# Side-chain replacements in a nanobody against a nuclear transport factor 2 family protein

The target was a nuclear transport factor 2 family protein from Ignavibacteriales, possibly a single domain of it.

Target sequence: MSNETTLNKDQKQLWELVQKINNCWYKGNPLQLSDFFDPNIVFNSPDFKHQIIGKDNCIQTYSDFMNNSKVLIYNEGNPTVELFANTAIVTYDFEMKYEQNKKTYHETGTDIMVFERHQGSWKVIWRGLSNLKNV

Starting nanobody, numbered sequentially like the target: QVQLVESGGGLVQAGGTLKLSCAASGSIFNIVAMAWYRQAPGKQRELVASIDFLGNTNYADSVKGRFTISKDNAENTLYLRMNSLKPEDTAVYYCKAVVVRGRIWEDYWGQGTQVTVSS

Computed backbone of the complex, before any changes:
């Protein structure tokens, strides 16, 4: 059986927002992430043992990635989008191939973004990663 | 890129003290945690101590109360002060840095420094 996620209009809007966020860092301008990140956003390591906190700190990590890497492939799988009043959780699988220091890396994983809506605008407040694998 | 160079290892008698250093260079802005691991011959590499960018520390039970991890942010250097050393502490000690670039989390490792504790 196909198990594709069927998204309603609000869920599609959130998924499009995630894709817009990702476009900023892998092929666009990471400084534009400032429009989408909560000032106190938290990034978590895959094992949840480490965090980076704050919008500017998180954006700087994307800028560093783009300054030192060339993305060759970036693909996103079908998302799960869960809405709870003013909170949303978007989960999706990704695949990325990138070059850094003349070495090629090929990774898959699951990205988790938590959004909070304030005055009609969704901002990312929390991000985690899981199931990271080298291909 | 982050490069880590350990120093301060050597031979010491049981009960002695040793201070390891790990100098970090390169793209050090993105280091969000550093740690010391050790590996004795024929054994798995194990966590000894860690420190995050907020200063929170964690220690393996086997070294708690005897070892102290610290970081000098001005010199970008991680330290491990080891007191009351035991022969069981004999191992190669490795420095690790946890780095974040966007959503990519990477570990960087030093080459290690040998600590040998004689009876």
């Amino acid at each position: 059986m196909s198990n594709e996620t069927t998204l309603n209009k609000d869920q599609k809007q959130l998924w499009e927002l995630v894709q817009k966020i990702n476009n900023c860092w892998y092929k666009g301008n990471p400084l534009q992430l400032s429009d989408f990140f909560d000032p106190n956003i938290v990034f978590n390591s895959p094992d949840f043992k480490h965090q980076i906190i704050g919008k500017d700190n998180c954006i700087q990590t994307y800028s560093d990635f783009m300054n030192n890497s060339k993305v060759l492939i970036y693909n996103e799988g079908n998302p799960t989008v869960e809405l709870f009043a003013n909170t949303a959780i978007v989960t999706y699988d990704f695949e990325m191939k990138y070059e850094q220091n003349k070495k090629t890396y090929h990774e898959t994983g699951t990205d988790i973004m938590v959004f909070e809506r304030h005055q009609g605008s969704w901002k990312v407040i929390w991000r985690g990663l899981s199931n990271l694998k080298n291909v | 890129q982050v490069q880590l160079v350990e120093s301060g290892g050597g031979l010491v008698q049981a009960g002695g003290t040793l201070k390891l250093s790990c100098a970090a260079s390169g793209s050090i802005f993105n280091i969000v945690a550093m740690a010391w691991y050790r590996q004795a011959p024929g054994k798995q590499r194990e966590l000894v101590a860690s420190i995050d960018f907020l200063g929170n520390t964690n220690y393996a039970d086997s070294v708690k109360g005897r070892f102290t991890i610290s970081k000098d942010n001005a010199e970008n250097t991680l330290y491990l002060r080891m007191n009351s050393l035991k022969p069981e502490d004999t191992a190669v000690y490795y420095c690790k840095a946890v780095v974040v670039r966007g959503r990519i989390w990477e570990d960087y490792w030093g080459q290690g420094t040998q600590v040998t504790v004689s009876s």

All structures were computed, and every binding outcome was judged from those predicted interfaces rather than measured.

## W105F

Replacing W105 in the nanobody's CDR3 with phenylalanine was predicted to destabilize the complex. The tryptophan had rested against target residues F43, N44, S45, P46, H50 and Q51 and formed a hydrogen bond to the N44 backbone. Phenylalanine is also aromatic, but it is smaller and lacks the indole NH, so it probably could neither fill the site nor supply that bond. The design could not be placed reliably on the target, and the starting sequence remained the baseline, the best design so far.

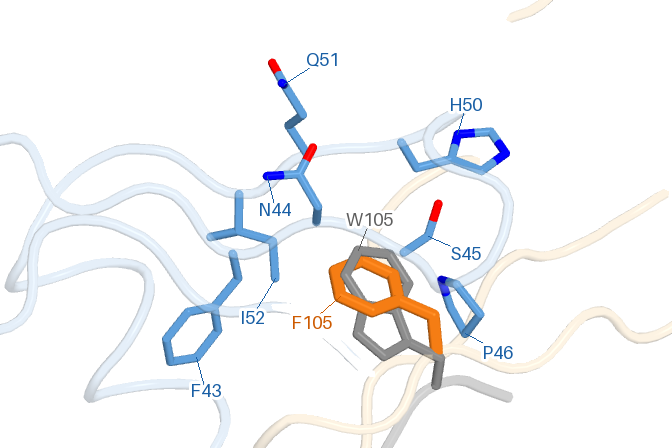
W105F beside target residues F43, N44, P46 and H50, with the old side chain gray, the new one orange and the target blue. Throughout, dashed lines are the polar contacts of just the one model drawn; the text counts only contacts that most of the models share.

## N30G/G102A

The pair N30G in CDR1 and G102A in CDR3 left predicted stability about the same. Binder position 30 only grazed target D64, before and after. Alanine at 102 preserved the glycine's backbone hydrogen bonding to target T61 and added contact with target W25, Y62 and F65. There appeared to be room for a methyl group, but the pair brought no net benefit and was not kept.

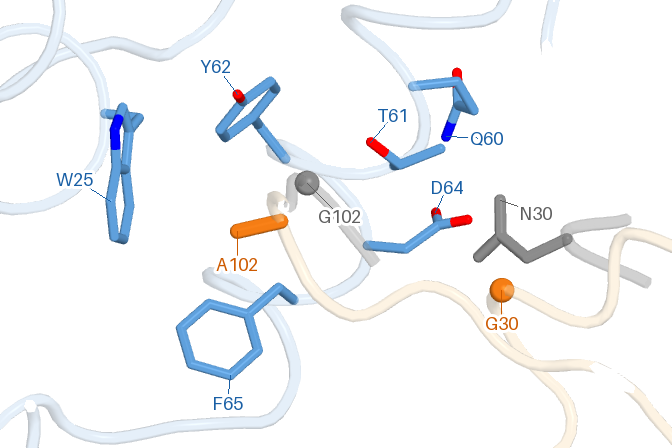
N30G/G102A with target residues W25, T61, Y62, D64 and F65.

## F53S/W105Q

Together, F53S in CDR2 and W105Q were predicted to destabilize the complex. Binder F53 had lain against target I52, and W105 had covered the patch around target P46 and H50. Exchanging both aromatic groups for smaller, polar ones plausibly removed too much nonpolar surface. No dependable binding arrangement emerged, and neither replacement could be blamed separately. The baseline stood.

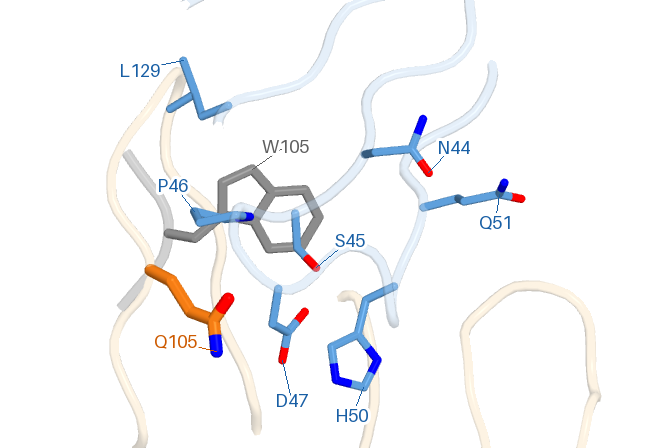
The W105Q replacement near target residues N44, P46, H50 and Q51.

## A33F/R103T

A large destabilization was predicted for A33F in CDR1 combined with R103T in CDR3. Binder R103 had reached among target W25, Y74, F94, R127 and L129, hydrogen bonding to Y74 and Y92 and forming a salt bridge with D111. Threonine is short and uncharged, so it was unlikely to reproduce these interactions. Phenylalanine also added bulk where binder A33 had just brushed target H50. The design's position on the target was uncertain, leaving either explanation open, and it was discarded.

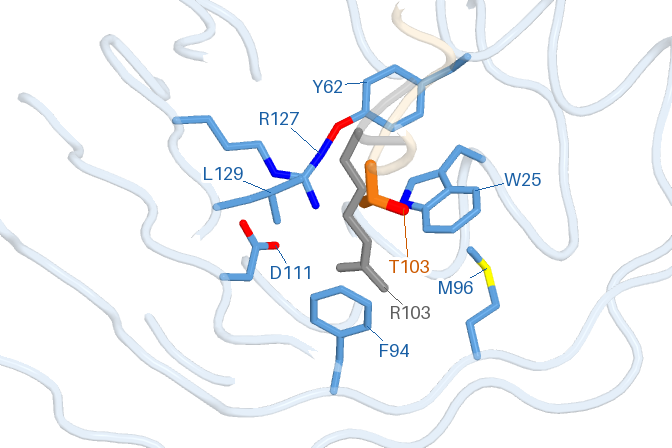
R103T among target residues W25, F94, D111 and R127.

## R103Y/W105R

The CDR3 replacements R103Y/W105R were predicted to destabilize the complex greatly. Tyrosine lacked the charge with which binder R103 had paired with target D111, while arginine put a flexible, charged chain where W105 had presented a broad ring system. The loop still held an aromatic residue and a cation, but their placement apparently mattered. The model gave no trustworthy contacts to test this reading, and the baseline was retained.

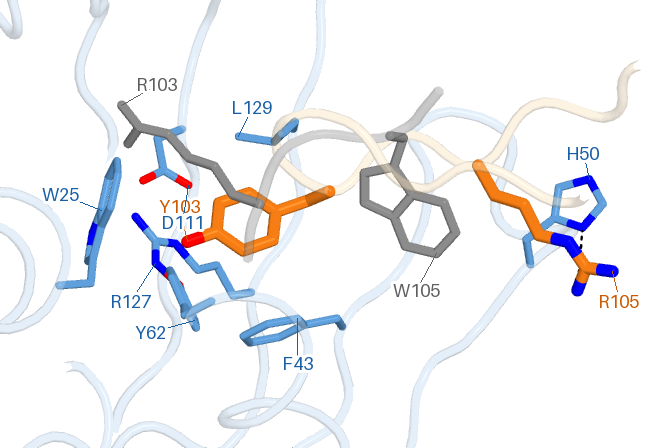
R103Y/W105R with target residues W25, F43, H50, D111 and R127.

## E106P

With E106P in CDR3, the predicted stability scarcely changed. Neither side chain touched the target consistently. Elsewhere, binder R101 and R103 gained hydrogen bonds to target Q100 and N22, respectively, and binder I104 met target Y98, while binder F53 lost contact with target I52. Proline restricts the backbone and may have shifted the loop, with gains and losses roughly cancelling. It was not carried forward.

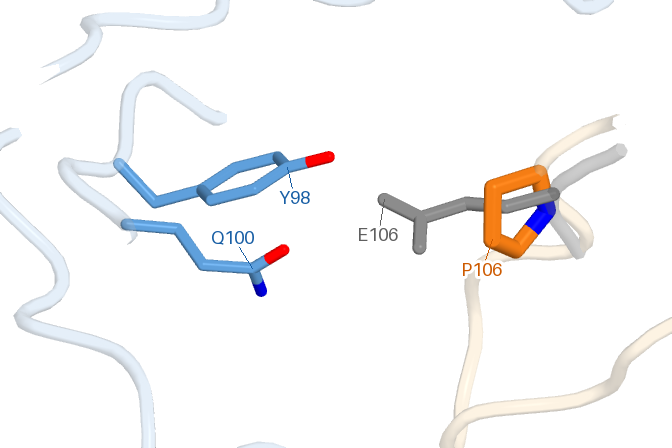
E106P near target residues Y98 and Q100.

## V98T/G102H

Introducing V98T and G102H into CDR3 destabilized the complex in the prediction. Threonine maintained the valine's contact with target H50. Histidine touched target W25, Y62 and F65 and hydrogen bonded to W25, but the glycine's backbone bonds to target T61 disappeared. Since alanine had preserved those bonds, the larger ring may have displaced the loop, although a cost from the more polar threonine could not be excluded. Both replacements were dropped.

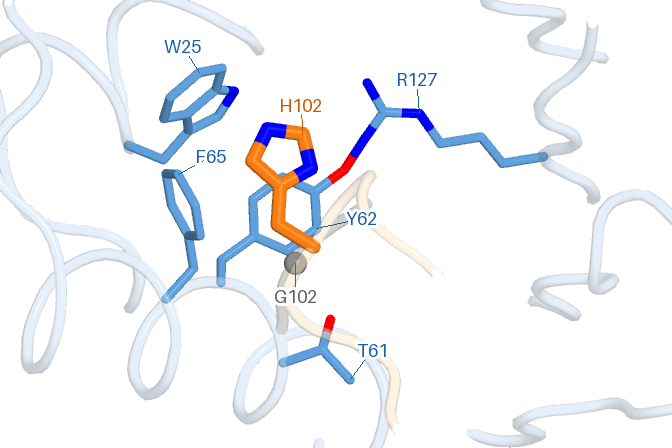
G102H beside target residues W25, T61, Y62 and F65.

## F53Y/R103K

The combination F53Y/R103K was predicted to stabilize the complex greatly. Tyrosine at binder position 53 still lay against target I52 and added a hydrogen bond to the backbone of target I53, a natural use for its hydroxyl group.

Lysine at 103 kept the salt bridge with target D111, the hydrogen bonds to Y74 and Y92, and the contact with W25, Y74 and F94. It no longer pressed against target R127 or L129, though the positive charge of R127 remained nearby. Its slimmer tip may have fitted this site more comfortably. Either replacement, or both, could have produced the gain, and the pair became the new baseline.

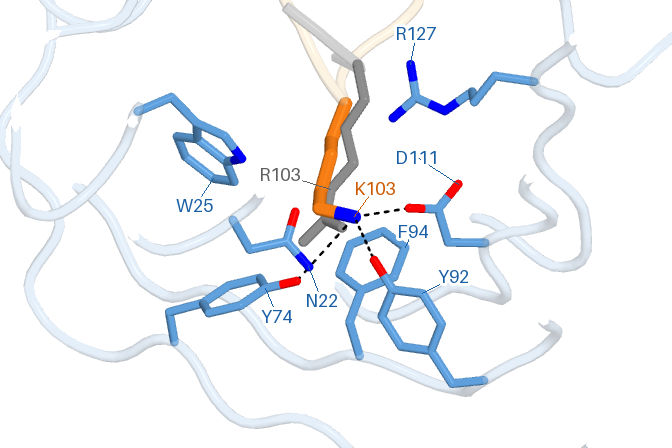
R103K among target residues W25, Y74, Y92, F94, D111 and R127.

## D52N

The CDR2 replacement D52N was predicted to stabilize the complex. Neither aspartate nor asparagine made lasting contact with the target, but binder I104 gained contact with target F94 and L132, and binder W105 with target Q51. Removing a negative charge may have helped the loops settle, although the contacts did not reveal how. N52 joined Y53 and K103 in the baseline.

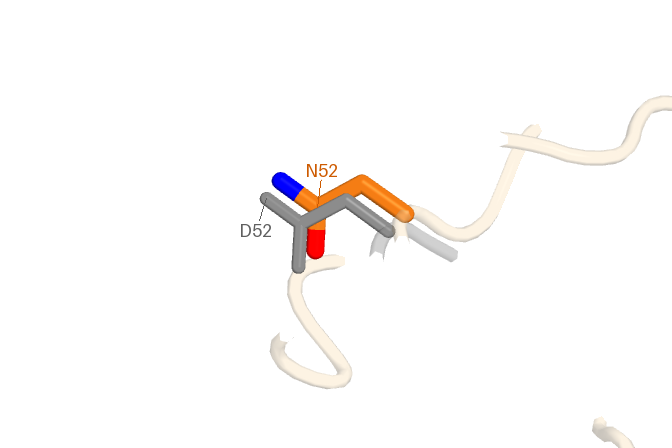
D52N, with no target residue close enough to be drawn.

## V100L

Lengthening a CDR3 side chain through V100L was predicted to destabilize the complex. Valine had touched target I52 and T61, and leucine reached F43 as well. Meanwhile, binder K103 came against target R127 and binder I104 lost contact with target Y98. The extra bulk may have nudged the rest of the loop into a poorer fit, so V100 stayed.

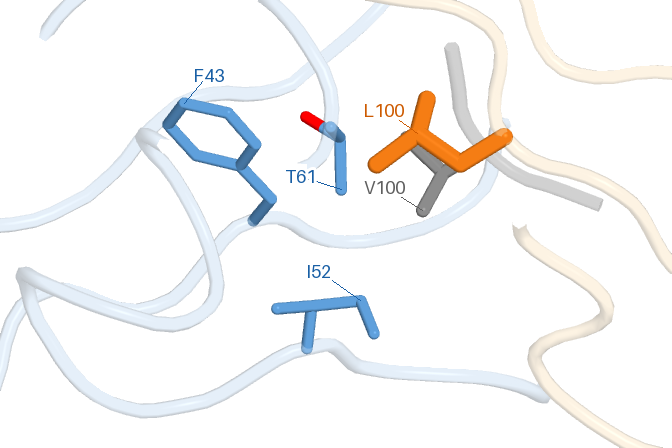
V100L with target residues F43, I52 and T61.

## S27W/Y53I

For S27W in CDR1 together with Y53I, the prediction was a sharp destabilization. Tryptophan reached target N68 and Q100 from a position that had made no consistent contact. Isoleucine, however, lost both the tyrosine's contact with target I52 and its bond to the I53 backbone. Binder W105 also lost its hydrogen bond to target N44, and binder N30 and I104 parted from target T61 and L132, respectively. The new peripheral contact apparently could not offset these losses, and the baseline was unchanged.

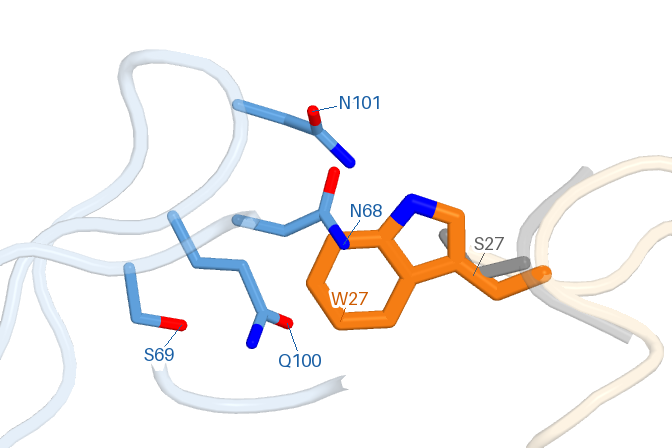
S27W near target residues N68, S69, Q100 and N101.

## Y53H/G102N

The design carrying Y53H/G102N was predicted to destabilize the complex substantially. Histidine preserved the tyrosine's interactions with target I52 and I53 and also touched target N57. Asparagine met target W25, Y62 and F65 but gave up the glycine's backbone bond to T61, as histidine at 102 had done. Binder N30 also lost its hydrogen bond to target D64, and binder A33 and V100 lost contact with target H50 and I52, respectively. Crowding at 102 was a plausible cause, though it was not isolated, and neither replacement was kept.

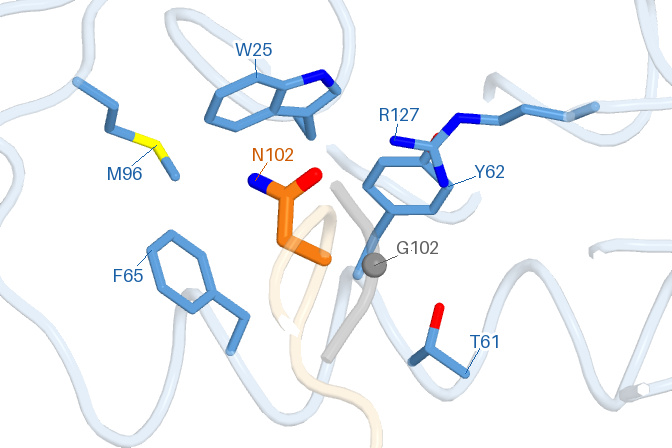
G102N beside target residues W25, T61, Y62 and F65.

## R101L

Predicted stability was essentially unaffected by R101L in CDR3. Leucine kept the arginine's contact with target F65 and added D64, suggesting that a positive charge was dispensable here. Binder I104 gained target F65 but lost F94 and L132, and binder A33 left target H50. With no net advantage from the exchange, R101 remained.

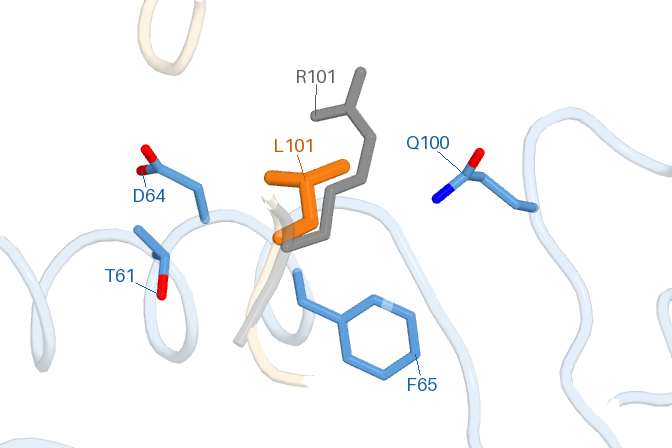
R101L near target residues T61, D64, F65 and Q100.

## N30H/Y53M

Pairing N30H with Y53M was predicted to destabilize the complex severely. Histidine still touched target D64 but lost the asparagine's hydrogen bond to it and its contact with target T61. Methionine stayed against target I52 without bonding to the I53 backbone. Binder W105 lost its bond to target N44, and binder I104 traded target F94 and L132 for F65. The missing hydrogen bonds probably contributed, but the two replacements could not be weighed separately. The baseline held.

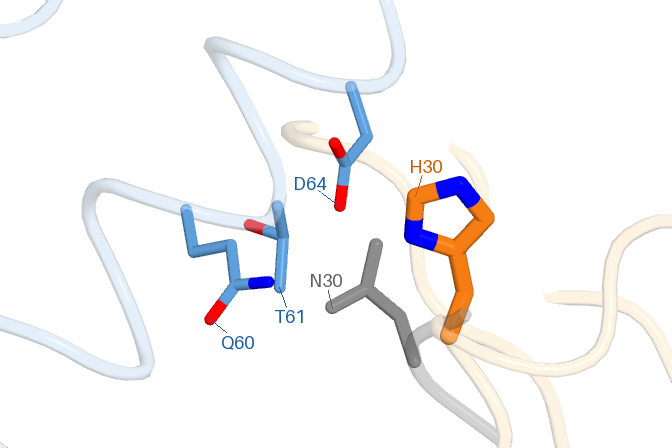
N30H with target residues Q60, T61 and D64.

## W105Q

On its own, W105Q was predicted to destabilize the complex greatly. In this baseline, the tryptophan had spanned target F43 through P46, H50 through I52, and L129, and had bonded to the N44 backbone. Glutamine touched only P46. The disturbance spread, with binder V100, K103 and I104 losing target T61, Y74 and F94, respectively, despite some new contacts elsewhere. Glutamine can donate a hydrogen bond and phenylalanine offers a ring, yet neither had substituted for tryptophan, which suggested that the whole indole was needed. W105 was retained.

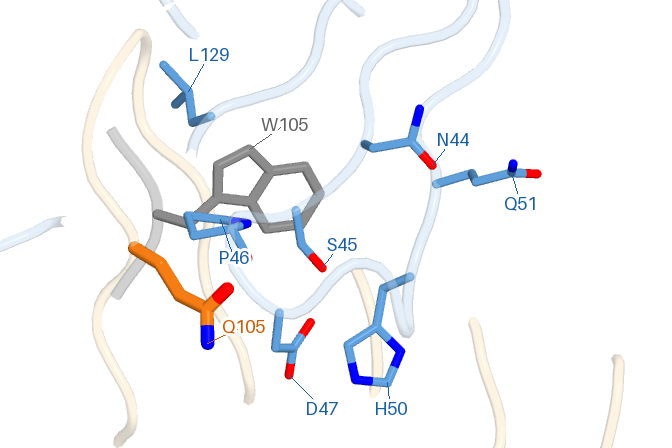
W105Q beside target residues N44, P46, H50, Q51 and L129.

## N30L/R101K

The replacements N30L/R101K made little difference to predicted stability. Leucine exchanged the asparagine's interactions with target T61 and D64 for contact with target I52. Lysine stayed against target F65 and added a hydrogen bond to Q100. Binder I28 and F29 reached target N68 and Q100, respectively, while binder W105 lost target L129. The bond from position 30 to target D64 thus seemed replaceable, at least in this pairing. The design was not adopted.

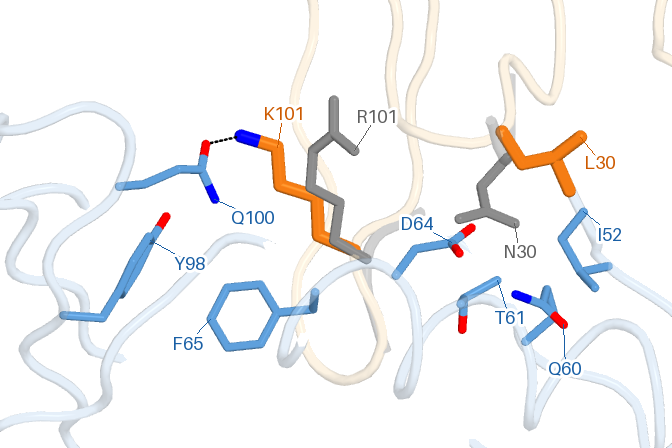
N30L/R101K with target residues I52, T61, D64, F65 and Q100.

## V32M

A large destabilization was predicted for V32M in CDR1. Valine had only skimmed target H50, Q51 and I52, whereas methionine settled against I52. Binder W105 lost its contact with target Q51 and its bond to N44, binder I104 lost target L132, and binder K103 came against target R127. The longer side chain may have gained local contact by unseating CDR3. V32 was kept.

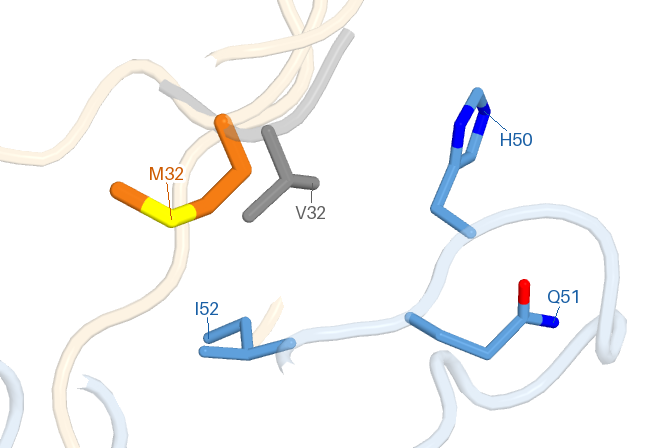
V32M near target residues H50, Q51 and I52.

## The resulting nanobody

The best design overall carried D52N/F53Y/R103K. Its interface was modelled with confidence, and it was predicted to form a far more stable complex than the starting nanobody.

Final sequence: QVQLVESGGGLVQAGGTLKLSCAASGSIFNIVAMAWYRQAPGKQRELVASINYLGNTNYADSVKGRFTISKDNAENTLYLRMNSLKPEDTAVYYCKAVVVRGKIWEDYWGQGTQVTVSS

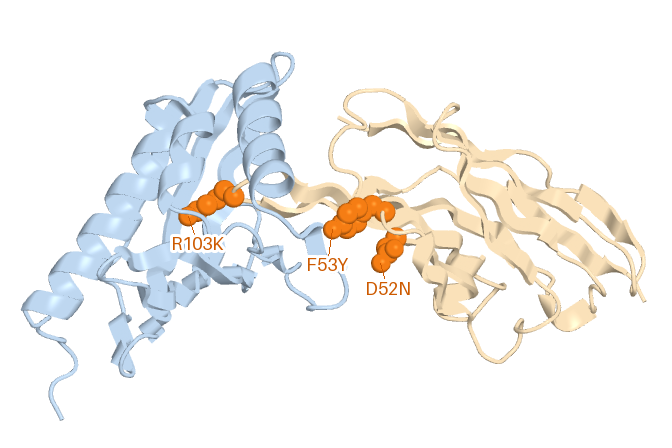
The whole final complex, with the target pale blue, the nanobody pale orange and the side chains that differ from the start as orange spheres.

## What the predictions favored against this target

The predictions favored an interface carried mainly by CDR3. Binder position 105 called for tryptophan, covering the target patch around F43, P46 and H50 and bonding to the N44 backbone. Position 103 suited a long, positively charged side chain able to reach target D111, Y74 and Y92 through aromatic surroundings. Between them, binder I104 supplied nonpolar contact with target F94, M96, Y98 and L132, although it was never itself replaced.

In CDR2, the best design had neutral asparagine at 52 and tyrosine at 53, the latter lying on target I52 and bonding to the I53 backbone. That tyrosine and the lysine at 103 were favored as a pair. Binder position 102 appeared to need glycine or alanine to preserve backbone bonding to target T61, while positions 30, 101 and 106 tolerated some change.

The predictions argued against replacing W105 or lengthening the valines at binder positions 32 and 100. Designs that removed the charge at 103, enlarged 102 beyond alanine or lost the ring at 53 also fared poorly, though always alongside another replacement. Extra contact at one position was of little use when it disturbed the fit of CDR3.